The target is CRISPR-associated endonuclease Cas2.

Target sequence: MSFIIIFDIPRNLSLVALRVNRTLKRIGANKIQHSAWRCKDLNALISIANFIKQHGGKASILEEKFVF

Starting antibody Fv, numbered sequentially along each chain: VH: QITLKESGPTLVKPTQTLTLTCTFSGFSLSTGLTELSWIRQPPGKALEWLALIFNTGIKNNNPSLKSRLTVTKDTSKNQVVLTMTNMDPVDTATYYCARGTMLPEDEYWGQGTLVTVSS VL: DIQMTQSPSSLSTSVGDRVTITCRASQGIDFDLAWYQQKPGKAPKLLIYEASTLASGVASRFSGSGSGTDFTFTISSLQPEDVATYFCQQDDTKPTTFGQGTKLEIK

All structures and binding outcomes here are computed predictions, not measurements.

## Mutant 1

Does light-chain Asp32Asn improve or worsen binding? In CDR-L1, the aspartate touches target Leu18 and forms a salt bridge with target Arg22.

Result: It improves predicted binding and becomes the parent for further replacements. Asn32 keeps the Leu18 contact, while the Arg22 salt bridges from this position and light-chain Glu50 disappear. A small, neutral side chain may sit better beside the leucine.

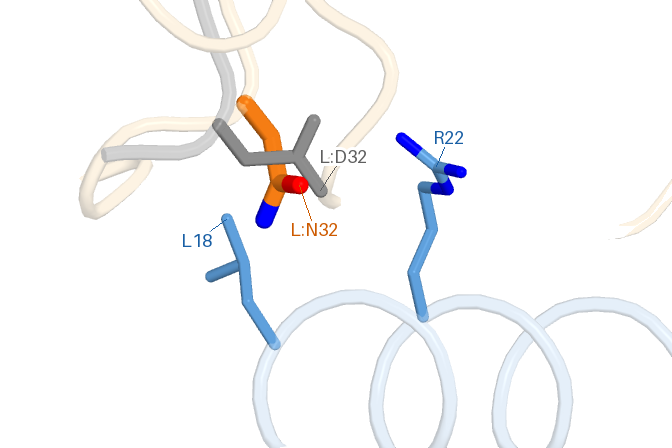
Light-chain Asp32Asn, with the old side chain gray, the new one orange, and target Leu18 and Arg22 blue. Here and below, any dashes link polar atoms that lie close in one sampled model; the description keeps to bonds found in a majority of the models.

## Mutant 2

Does heavy-chain Leu33Tyr favour or disfavour binding? This CDR-H1 leucine rests against target Ala44.

Result: It strongly disfavours predicted binding, so the parent stays. Tyr33 contacts target Thr23 instead, and light-chain Asp91 loses its salt bridge to target Arg22. The ring is probably too bulky for the leucine's place.

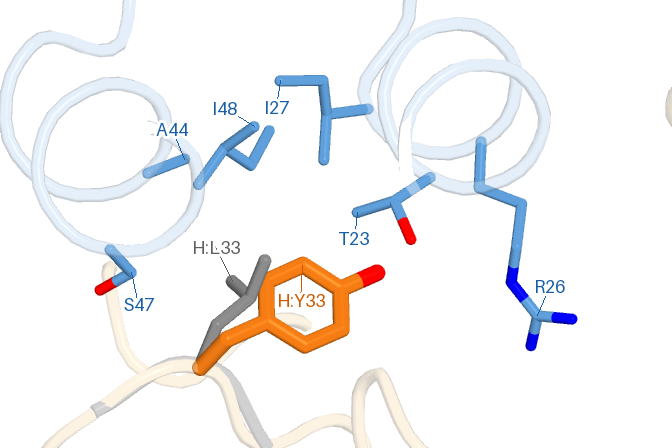
Heavy-chain Leu33Tyr among target residues including Thr23, Ala44 and Ile48.

## Mutant 3

If light-chain Tyr49Arg were built, would it beat the parent? This framework tyrosine only grazes target Arg19.

Result: Probably not; they are predicted to be even, and the parent stays. Arg49 lies near the positive target Arg22, while light-chain Glu50 regains its bridge to that residue. Repulsion and attraction may cancel.

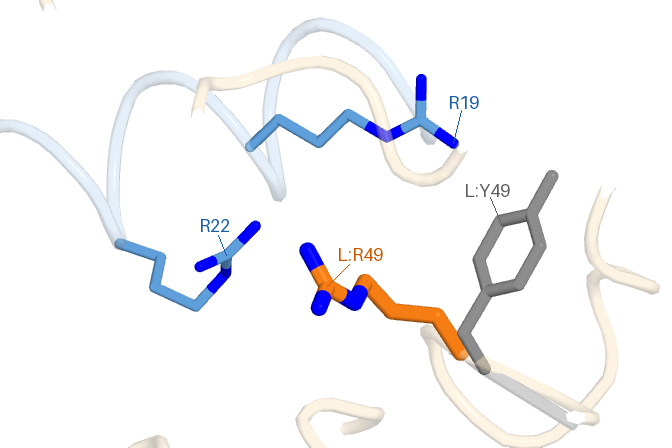
Light-chain Tyr49Arg with target Arg19 and Arg22.

## Mutant 4

Is heavy-chain Phe54Met worth making? The CDR-H2 phenylalanine lies against target Arg26 and Ile27.

Result: Probably not; binding is predicted to fall sharply, so Phe54 stays. Methionine reaches the same residues, but heavy-chain Thr56 loses its hydrogen bond to target Asp41. A flat ring may brace this loop better than a flexible chain.

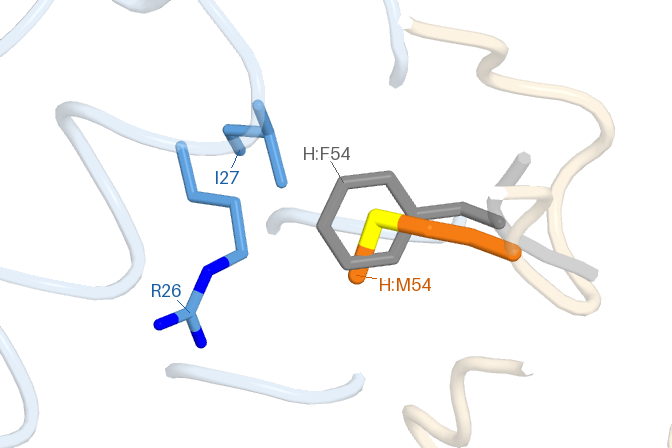
Heavy-chain Phe54Met with target Arg26 and Ile27.

## Mutant 5

Does heavy-chain Phe54Tyr, adding a hydroxyl to the ring against target Arg26 and Ile27, improve or worsen binding?

Result: Neither; the prediction is neutral, and the parent stays. Tyr54 keeps both contacts, suggesting that the ring matters and the hydroxyl is merely tolerated.

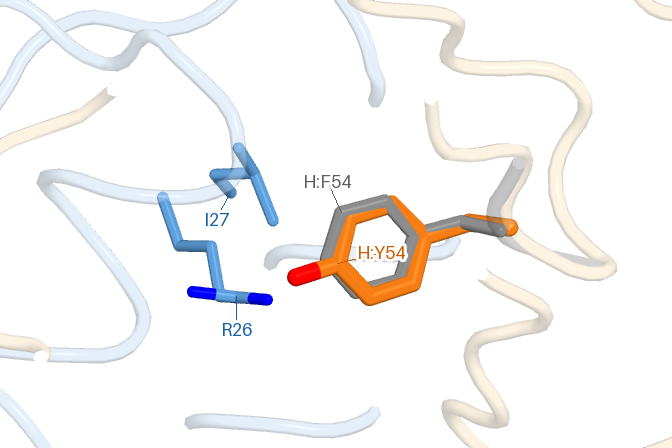
Heavy-chain Phe54Tyr with target Arg26 and Ile27.

## Mutant 6

Would heavy-chain Pro104Trp favour or disfavour binding? This CDR-H3 proline sits against target Arg19.

Result: It heavily disfavours modelled binding and is dropped. Trp104 meets target Phe51 and His55 instead, while heavy-chain Met102 loses target Val20 and Ile48. The large ring seems to displace existing packing.

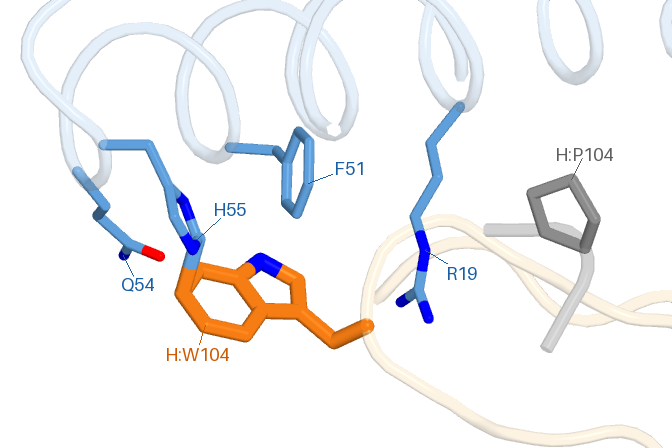
Heavy-chain Pro104Trp with target Arg19, Phe51, Gln54 and His55, the parent overlaid on the new pose.

## Mutant 7

Would heavy-chain Phe54Asp, putting an acid in place of the ring that touches target Arg26 and Ile27, beat the parent?

Result: Probably not; it is predicted to fall far short and is dropped. No reliable bound arrangement emerges, so its contacts are unknown. A negative charge presumably cannot substitute for aromatic packing, even near an arginine.

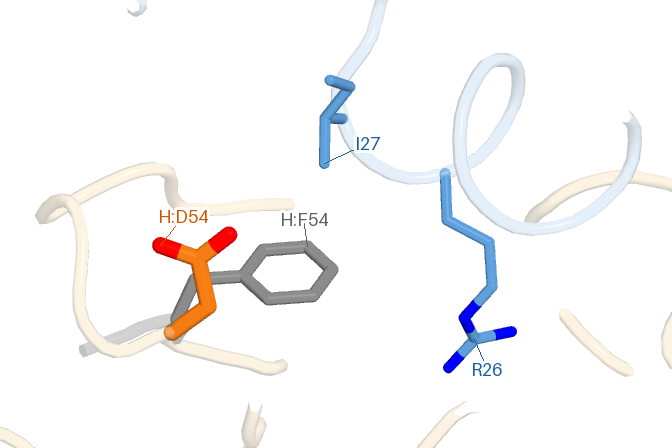
Heavy-chain Phe54Asp overlaid on the parent's pose, with target Arg26 and Ile27.

## Mutant 8

Is heavy-chain Met102Trp worth a try? The CDR-H3 methionine nestles among target Val20, Thr23, Ile48 and Phe51.

Result: Probably not; a large loss of binding is predicted, and Met102 stays. Tryptophan touches only target Arg19 and Phe51, and heavy-chain Leu33 and Thr56 lose target Ala44. The rigid ring probably cannot fit between the helices as methionine does.

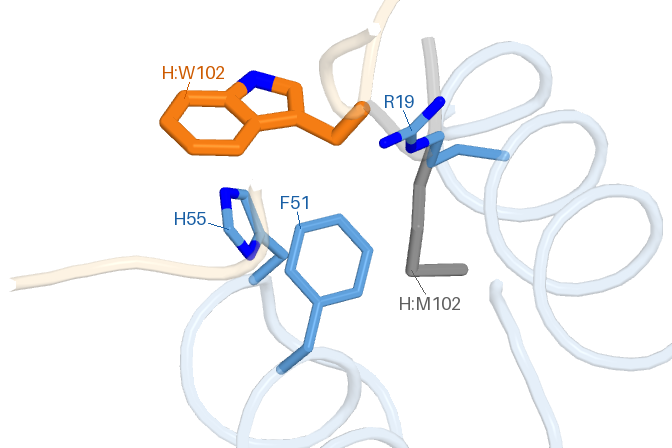
Heavy-chain Met102Trp with target Arg19, Phe51 and His55, the parent overlaid on the new pose.

## Mutant 9

Will light-chain Phe31Leu improve or worsen binding? This CDR-L1 phenylalanine makes only glancing contact with target Leu18.

Result: It improves predicted binding and joins Asp32Asn in the new parent. Leu31 settles against Leu18, and light-chain Asn32 and Glu50 gain a hydrogen bond and a salt bridge, respectively, to target Arg22. The smaller hydrophobic side chain may fit the helix surface more closely.

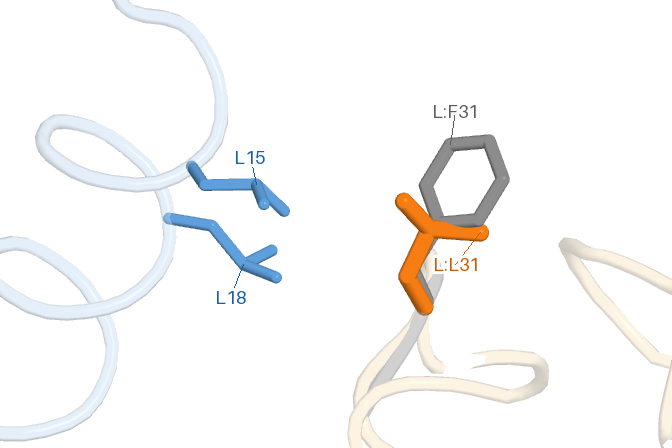
Light-chain Phe31Leu with target Leu15 and Leu18.

## Mutant 10

Does light-chain Asp30Thr favour or disfavour binding? This CDR-L1 aspartate also leans on target Leu18.

Result: It does neither in the prediction, so Asp30 stays. Threonine scarcely reaches Leu18, suggesting that this particular contact contributes little.

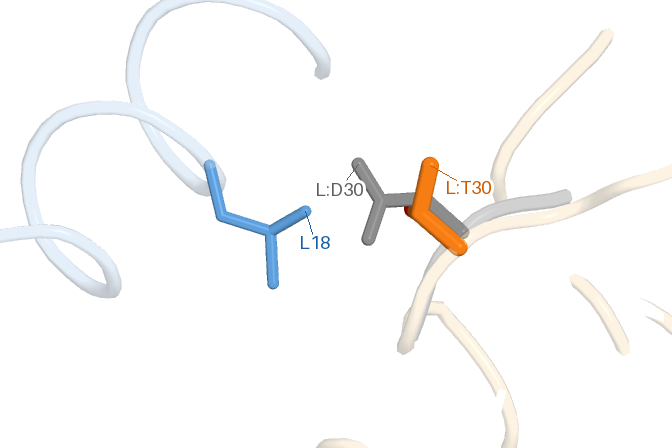
Light-chain Asp30Thr with target Leu18.

## Mutant 11

Assuming light-chain Pro95Thr were built, would it beat the parent? The CDR-L3 proline has no consistent target contact.

Result: Most likely, yes; predicted binding improves, and this becomes the parent. Light-chain Thr95 and Thr93 gain backbone hydrogen bonds to target Arg26, and light-chain Thr96 also bonds to it, although some polar links to target Arg22 and Lys25 disappear. Removing proline frees a backbone NH and may let the loop settle around Arg26.

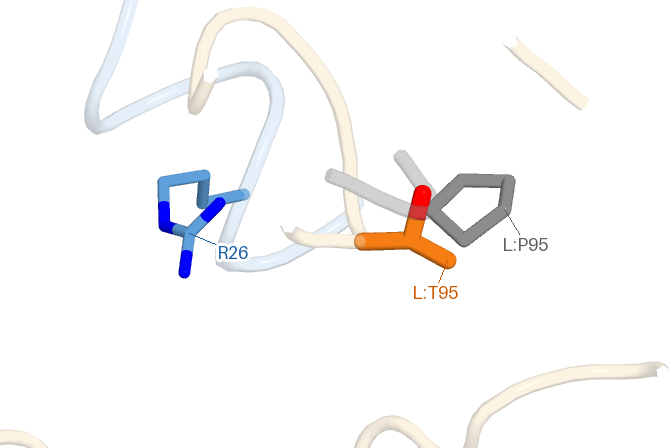
Light-chain Pro95Thr with target Arg26.

## Mutant 12

Is heavy-chain Thr101Ala worthwhile? This CDR-H3 threonine makes a backbone hydrogen bond to target Arg19.

Result: Probably not; binding is predicted to fall, so Thr101 stays. Alanine only brushes Arg19, and heavy-chain Met102 loses target Ile48. The branched threonine side chain may hold the loop in shape for both contacts.

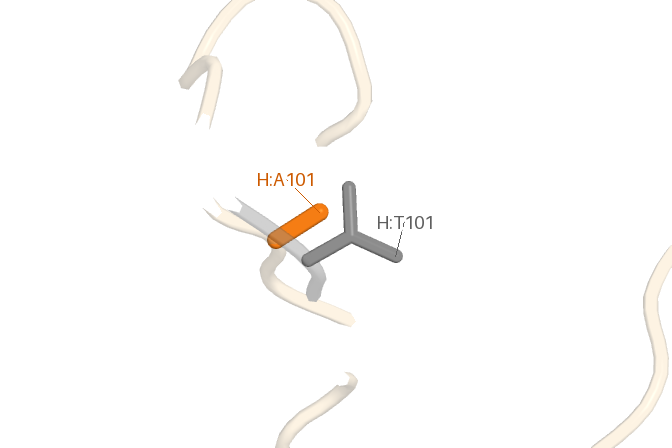
Heavy-chain Thr101Ala, with no target residue near enough to draw.

## Mutant 13

Does light-chain Asp92Tyr improve or worsen binding? The CDR-L3 aspartate forms a salt bridge with target Lys25.

Result: Neither; computed binding is about the same, and the parent stays. Tyr92 lies against Lys25, so packing may compensate for the lost charge pair.

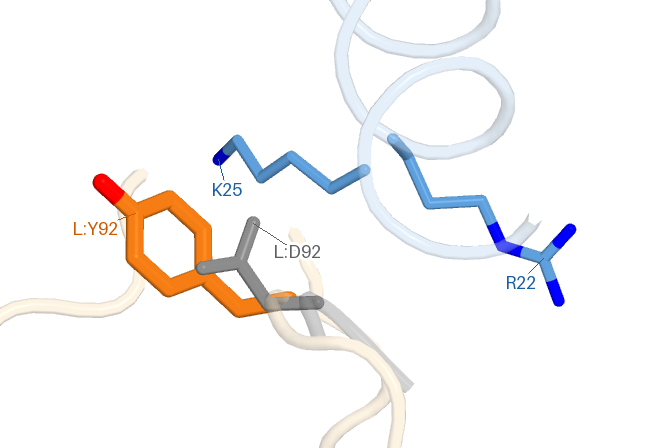
Light-chain Asp92Tyr with target Arg22 and Lys25.

## Mutant 14

Would light-chain Asn32Tyr favour or disfavour binding? In the current parent, the asparagine touches target Leu18 and Arg22.

Result: It disfavours predicted binding, so Asn32 stays. Tyrosine keeps both contacts and adds hydrogen bonds to target Asn21 and the Leu18 backbone. However, light-chain Asp30 loses Leu18, and light-chain Asp91 loses its backbone bond to target Arg26. The ring may cost its neighbours more than it adds.

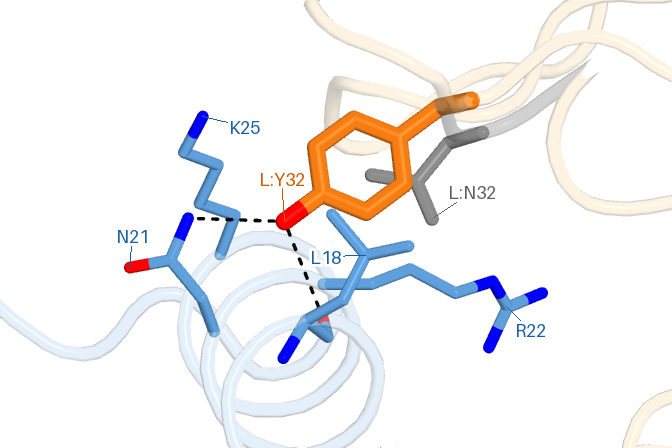
Light-chain Asn32Tyr with target Leu18, Asn21, Arg22 and Lys25.

## Mutant 15

If built, would light-chain Glu50Tyr outdo the parent? This CDR-L2 glutamate now rests on target Leu18.

Result: Probably not; predicted binding is level, and Glu50 stays. Tyrosine covers target Leu15 as well as Leu18. The contacts do not explain why the extra packing brings no gain.

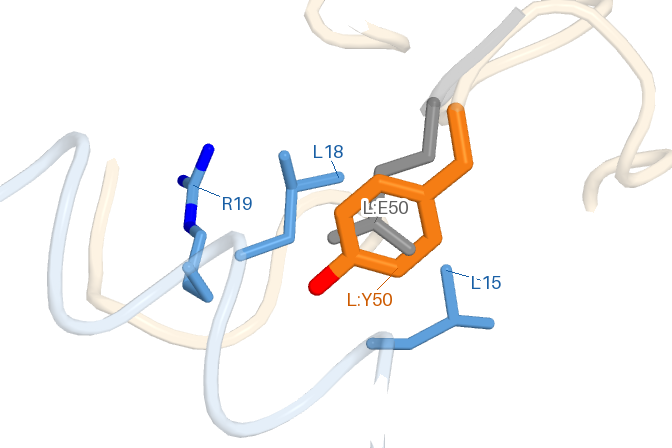
Light-chain Glu50Tyr with target Leu15, Leu18 and Arg19.

## Mutant 16

Is heavy-chain Pro104Tyr, replacing the CDR-H3 proline against target Arg19, worth making?

Result: Probably not; weaker binding is predicted, and the parent stays. Tyrosine hardly meets Arg19, and heavy-chain Met102 loses target Ile48. As with tryptophan, an aromatic ring may disturb a loop shape that proline supports.

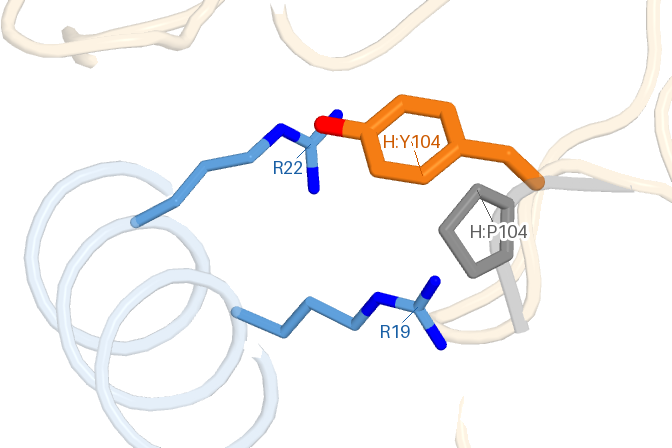
Heavy-chain Pro104Tyr with target Arg19 and Arg22.

## The final design

The best design in the series carries light-chain Asp32Asn + Phe31Leu + Pro95Thr. Its predicted binding is far better than that of the start, and its interface is modelled with confidence.

Final sequence: VH: QITLKESGPTLVKPTQTLTLTCTFSGFSLSTGLTELSWIRQPPGKALEWLALIFNTGIKNNNPSLKSRLTVTKDTSKNQVVLTMTNMDPVDTATYYCARGTMLPEDEYWGQGTLVTVSS VL: DIQMTQSPSSLSTSVGDRVTITCRASQGIDLNLAWYQQKPGKAPKLLIYEASTLASGVASRFSGSGSGTDFTFTISSLQPEDVATYFCQQDDTKTTTFGQGTKLEIK

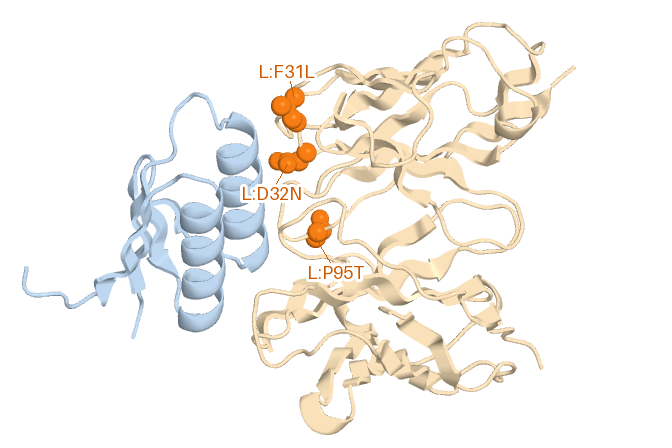
The final complex, with the target pale blue, the binder pale orange, and side chains that differ from the start as orange spheres.

## What Cas2 wants from a binder

In the heavy chain, the predictions favour closely fitted packing: flexible Met102 among target Val20, Thr23, Ile48 and Phe51, Leu33 against target Ala44 and Ile48, and an aromatic ring at position 54 over target Arg26 and Ile27. They also favour keeping heavy-chain Thr101 and Pro104 beside target Arg19.

In the light chain, they favour hydrophobic Leu31 and small, neutral Asn32 at target Leu18, with Thr95 in a loop that hydrogen-bonds to target Arg26. Heavy-chain Glu35 and light-chain Asp91 pair with the target's arginines, though neither is tested by replacement. Light-chain positions 30, 49, 50 and 92 each tolerate the one alternative tried.

The predictions argue against bulky aromatics at heavy-chain positions 33, 102 and 104 or light-chain position 32, against trimming heavy-chain Thr101 to alanine, and against removing the ring at heavy-chain position 54.